Mutating a minibinder against a bacterial TlpA family protein disulfide reductase

The target was a bacterial protein disulfide reductase of the TlpA family, with the sequence: MSRARMKKIAGFLLCSLLAATALAEQTLTPIPGKVVAPDFALQDTNGKTHRLSDYRGRPVIINFWTTWCPPCREELPSMNRAWHLIEKEGIAMLAINMGEDEDTIFIFSADYPTDFPILMDQSGEVIEQWPVKGLPTTYVIAPDGTIAYRAIGSREWDATELLDVIRQLKEQRQEPD

The starting design was a 79-residue minibinder: MKEELKELREKLEKYREAVEAFDDDEDGDPGFMTAEDIYERLEEVLDELSKSPKYDEEKVELAERAFKTLSILLRKDEQ

All structures and effects were computed by comparing predicted complexes, and none was measured.

The predicted affinity of the K68M+K76L mutant came out about even with the starting design, which remained the baseline. In the binder's third helix, K68 had hydrogen-bonded to the backbone of target G99 and Q122, whereas methionine simply rested against G99. Leucine at 76 kept contact with target E128 but gave up V132 and a hydrogen bond to the W130 backbone. Nonpolar contact may have compensated for the lost bonds.

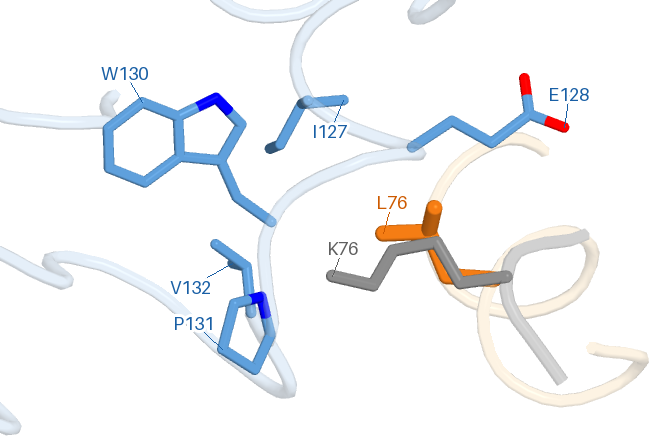
K76L beside target E128, W130 and V132, with the old side chain gray, the new one orange and target residues blue. Here and below, any dashes link polar atoms that lie close in one sampled model; the discussion ignores those that don't recur across predictions.

With M33Y+A66Y applied, binding was predicted to be reduced. Binder M33, in a loop, had lain against target W68, C69 and P71 while its backbone bonded to that of L135. Tyrosine kept the bond but exchanged C69 for P70. Binder Y66, in the third helix, still met target W68, but binder L62 lost it, and the salt bridge from binder D23 to target K133 disappeared. Two new rings probably crowded the tryptophan.

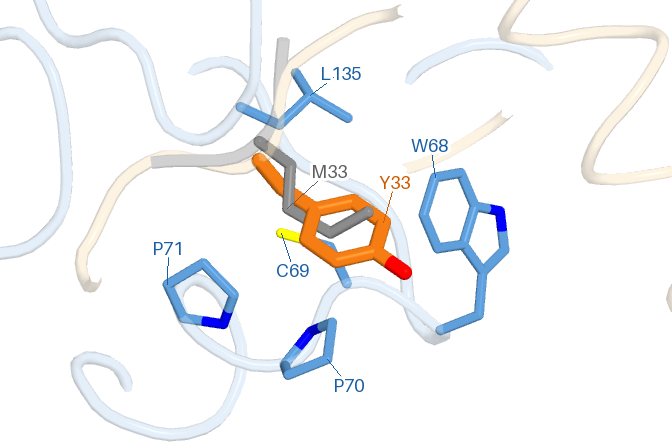
M33Y with target W68, C69, P70, P71 and L135.

What E26N+M33Q did, in the model, was weaken binding. Binder loop position 26, previously without a steady contact, now just grazed target I152. Q33 kept the backbone bond and touched target P70 and P71, but left W68 and C69, and binder T69 lost its hydrogen bond to that tryptophan. A polar amide seemed a poor substitute for methionine on this nonpolar patch.

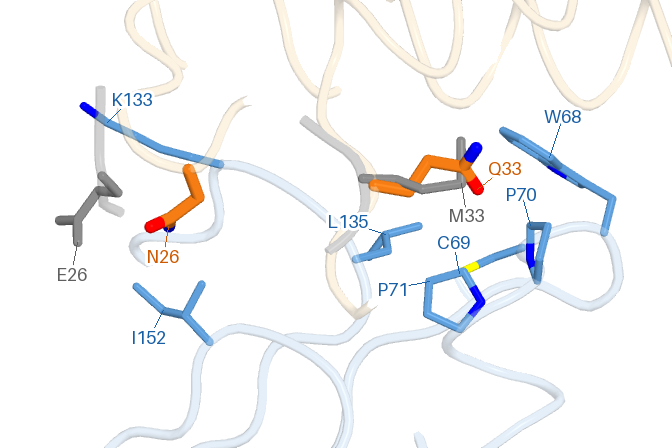
M33Q and E26N with target W68, C69, P71 and I152.

Set against the baseline, the E26Q+L73W mutant came out far behind in predicted affinity. Binder Q26 gained contact with target I152. In the third helix, L73 had sat against target M98, V132 and G134, and tryptophan added K133 and L135. The added contacts did not explain the drop, although the large indole may have been difficult to accommodate.

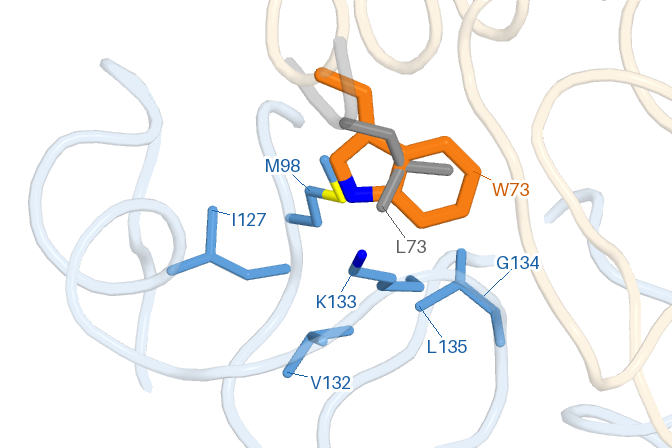
L73W among target M98, V132, K133, G134 and L135.

With E26Y+R41F in place, predicted binding was enhanced. Neither of the original binder residues had held a steady contact. Now Y26 leaned on target I152, and F41, in the second helix, joined the side chains around target W68. Both mutations put an aromatic ring against nonpolar surface, which plausibly outweighed losing the salt bridge between binder D23 and target K133. Their shares of the gain could not be separated, and both were carried forward as the new baseline.

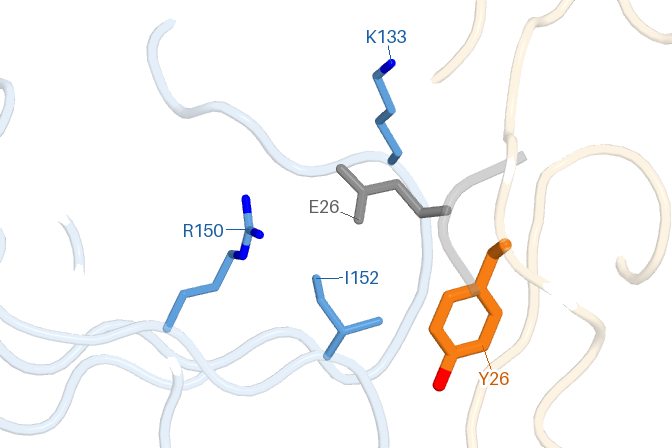
E26Y near target K133, R150 and I152.

The computed effect of I38Q+A66P was to reduce binding sharply. Both binder positions, in the second and third helices respectively, still touched target W68. However, binder L62 lost that residue and binder R65 lost its salt bridge to target E100, while new contacts formed with target T66 and I127. Proline may have distorted the helix, and glutamine brought a polar group into a nonpolar cluster.

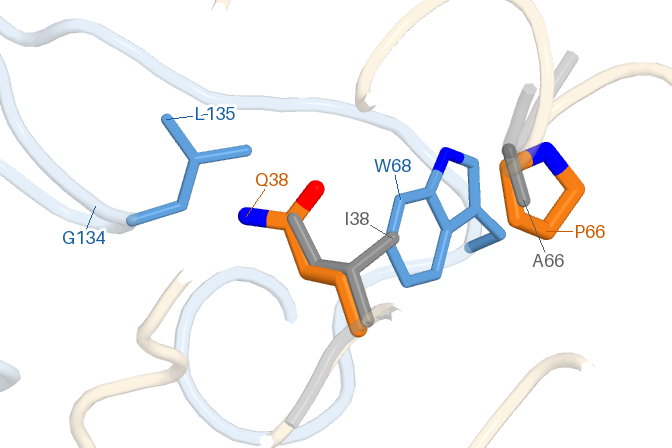
I38Q and A66P with target W68, G134 and L135.

The modelled affinity of the L62Q+A66E mutant fell behind the baseline. Binder L62 had touched target W68 from the third helix, and glutamine let go of it, while E66 placed a charge against the same ring. Binder D25 gained a salt bridge to target K133 and binder F41 reached target P70, but these apparently did not make up for the more polar surroundings of the tryptophan.

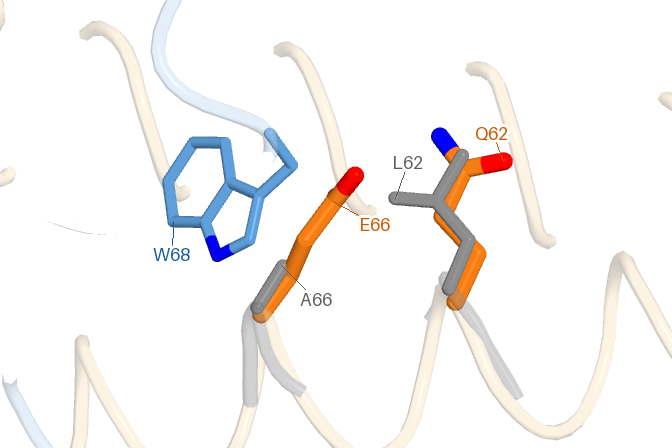
A66E and L62Q beside target W68.

With M33W+A66F applied, binding was expected to be much reduced. Binder W33 kept the backbone bond to target L135 but, like tyrosine, traded C69 for P70. Binder F66 touched target W68, while binder F41 and L62 both lost it. As with the earlier pair of rings at these positions, the added bulk seemed to displace useful neighbors.

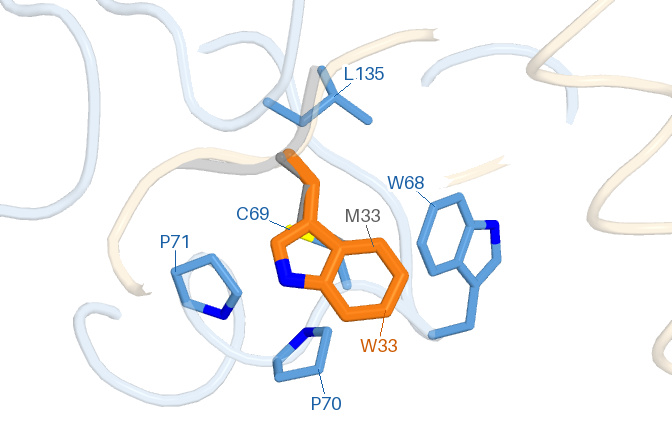
M33W with target W68, C69, P70, P71 and L135.

What L73F+D77E did was leave predicted binding about as it was, so neither mutation was kept. Binder F73 retained the leucine's contacts in this baseline, target M98, V132 and K133, and added G134 and L135. Binder position 77 had no steady contact before or after. Phenylalanine reached the same residues as tryptophan had, suggesting that the site accepted the smaller ring without rewarding it.

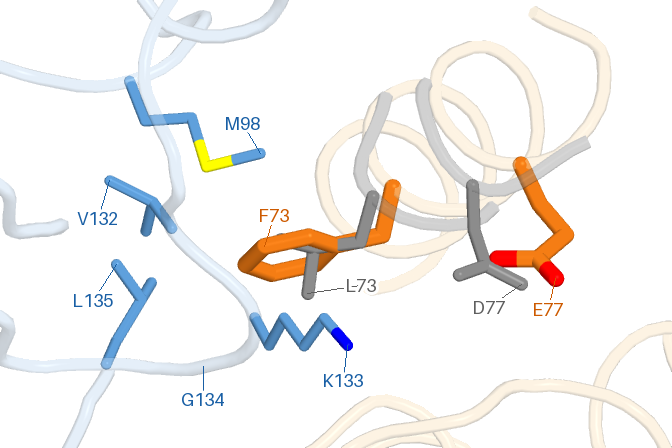
L73F and D77E with target M98, V132, K133, G134 and L135.

The I38V+R75P mutant came out about level with the baseline in computed affinity and was not adopted. Binder V38 preserved the nonpolar contact with target W68. Proline at 75 removed the arginine's salt bridge to target E128 and its hydrogen bond to the S123 backbone, and binder K76 lost its bond to target W130. These polar contacts near the end of the third helix appeared to contribute little, though small gains at target S123 and G134 may have masked a cost.

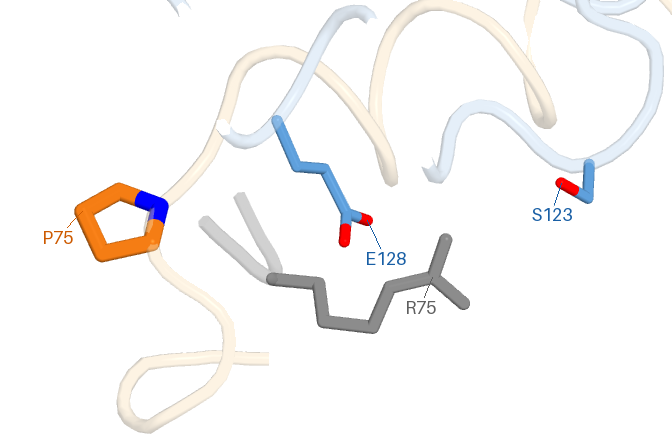
R75P beside target S123 and E128.

With D29A+A35E applied, modelled binding was weakened. Binder loop residue D29 had only brushed target I152, and alanine made no steady contact. Position 35, in the second helix, stayed at the fringe of target K133, so the new glutamate gained no salt bridge, and binder L73 lost touch with that lysine. These small changes did not clearly account for the result.

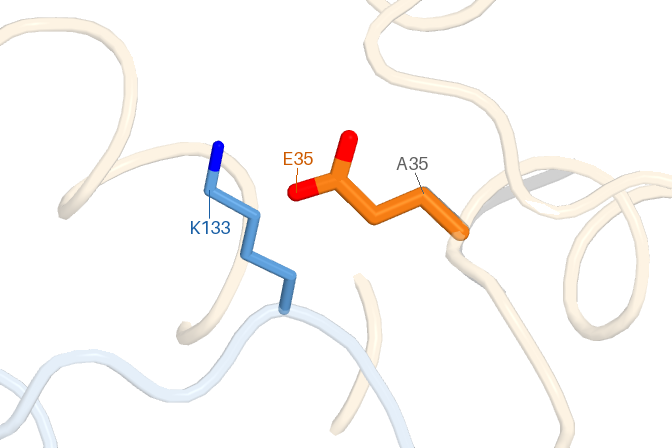
A35E near target K133.

The effect of F22L+S50E was to leave expected affinity roughly unchanged, and the baseline stood. Binder F22, in a loop, had rested against target K133, which leucine no longer reached. Binder position 50, in the second helix, stayed clear of the target. The contact between ring and lysine therefore seemed dispensable.

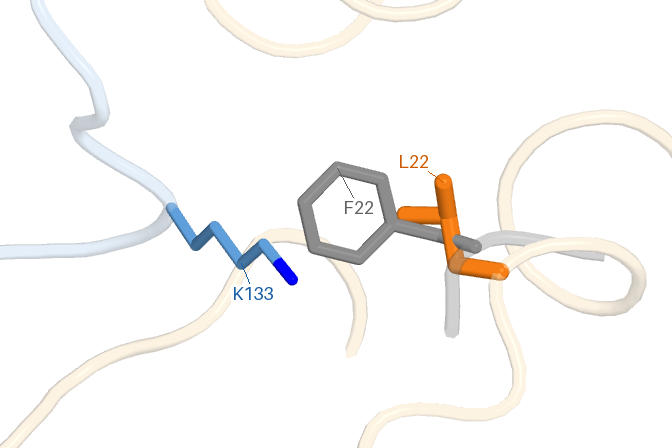
F22L near target K133.

The predicted affinity of the G31S+I38F mutant came out below the baseline. Binder S31 kept the glycine's backbone hydrogen bond to target S154, and binder F38 added target L135 to its contact with W68. With no contact lost, the cause was unclear. The loop may have needed glycine's flexibility, or the ring may have been too bulky for position 38.

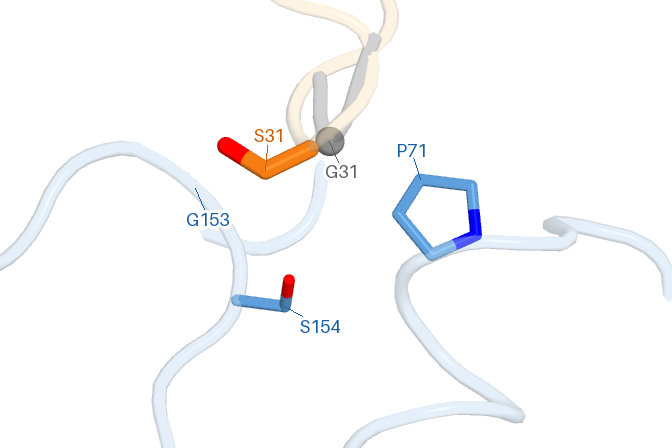
G31S with target P71, G153 and S154.

With F22M+M33R in place, binding was predicted to be reduced. Binder M22 lost target K133, as leucine had without evident cost, which pointed toward the other mutation. Binder R33 kept the backbone bond to target L135 and touched P71, but abandoned W68 and C69. Like glutamine, the charged side chain seemed ill suited to this nonpolar patch.

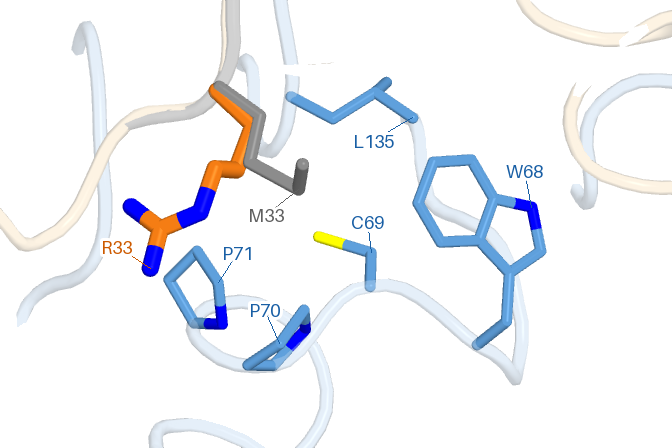
M33R with target W68, C69, P70, P71 and L135.

What F41Y+I72V did, by prediction, was leave binding much as it was, and the baseline was retained. Binder Y41 maintained the aromatic contact with target W68. In the third helix, the shorter V72 kept target M98 but lost G124, and binder K68 lost its bond to the target G99 backbone. Both conservative mutations appeared to be tolerated.

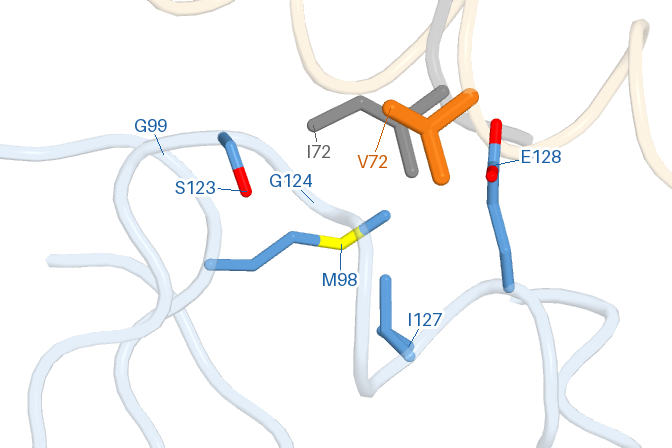
I72V with target M98, G99, S123 and G124.

The F32W+K76I mutant came out about even with the baseline in modelled affinity and was not kept. Binder F32, in the loop, had covered target G134, L135, P136, I152 and G153. Tryptophan exchanged P136 for K133 and added hydrogen bonds to target T137, K8 and the G134 backbone. Binder I76, however, lost all the lysine's contacts, and binder R75 lost its salt bridge to target E128. A gain and a loss may have cancelled, or neither mattered much.

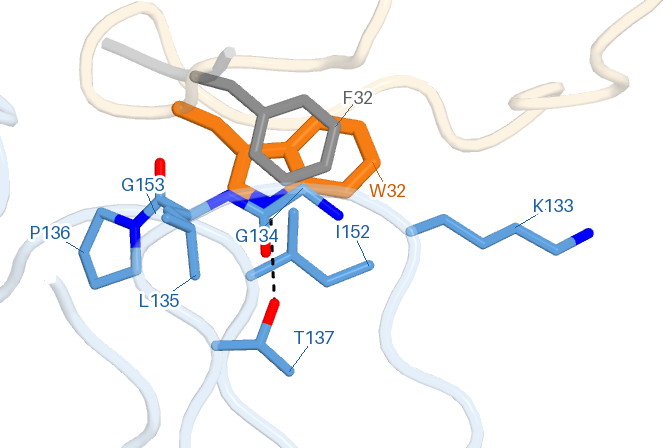
F32W among target K133, G134, L135, T137, I152 and G153.

With F32Y+K68F applied, binding was predicted to be enhanced. Binder Y32 kept most of the phenylalanine's contacts and added a hydrogen bond to the target G134 backbone. Binder F68 gave up the lysine's bonds to target G99 and Q122 and lay against G99, S123 and G124, where glycines can leave backbone exposed to a flat ring. Elsewhere, binder D25 formed a salt bridge with target K133, binder K76 bonded to the target I127 backbone, and binder L73 lost target M98. Either mutation could have driven the gain, and both entered the baseline.

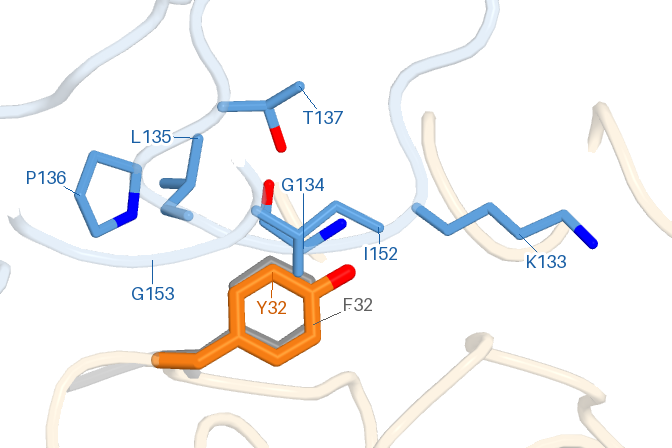
F32Y among target G134, L135, P136, I152 and G153.

The computed effect of T69S+L73F was to leave binding about the same, so the baseline stood. Binder S69, in the third helix, kept the threonine's contacts with target W68 and M98. Binder F73 extended from target V132 and K133 to M98, I127, G134 and L135, and binder D25 and D29 formed salt bridges to target R150 and R155, respectively. Once again, wider contact from position 73 came with no clear advantage.

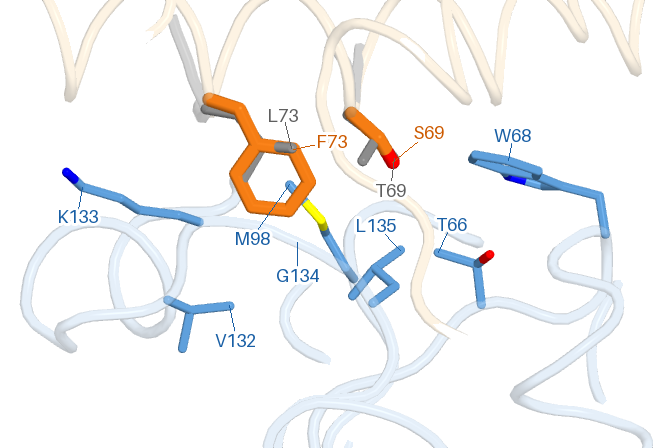
L73F and T69S with target W68, M98, V132, G134 and L135.

The best design overall carried E26Y+F32Y+R41F+K68F. It was predicted to bind better than the starting design, with a confidently modelled interface, and had the sequence: MKEELKELREKLEKYREAVEAFDDDYDGDPGYMTAEDIYEFLEEVLDELSKSPKYDEEKVELAERAFFTLSILLRKDEQ

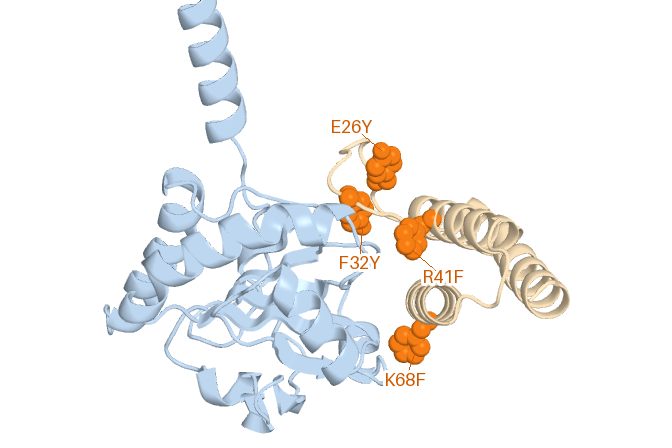
The final complex, with the target pale blue, the binder pale orange and the side chains that differ from the start as orange spheres.

The predictions favored a binder that surrounded target W68 with well-fitted nonpolar side chains: methionine at 33, isoleucine or valine at 38, phenylalanine or tyrosine at 41, leucine at 62 and alanine at 66, with threonine or serine at 69 alongside. They also favored keeping binder G31 and M33, whose backbones bonded to target S154 and L135, with an aromatic residue at 32 between them. Both improvements introduced aromatic residues, as the pairs Y26 with F41 and Y32 with F68, although Y26 was no longer among the steady contacts in the final model. Binder position 73 accepted leucine or phenylalanine, while F22 and the polar contacts of R75 and K76 appeared less important.

The predictions disfavored polar or charged side chains around target W68, along with tryptophan at binder position 73. Every mutant that replaced binder M33 or A66 fell behind, though each carried a second mutation. Overall, they favored adding rings beside uncovered target surface over enlarging the residues already fitted around the target's tryptophan.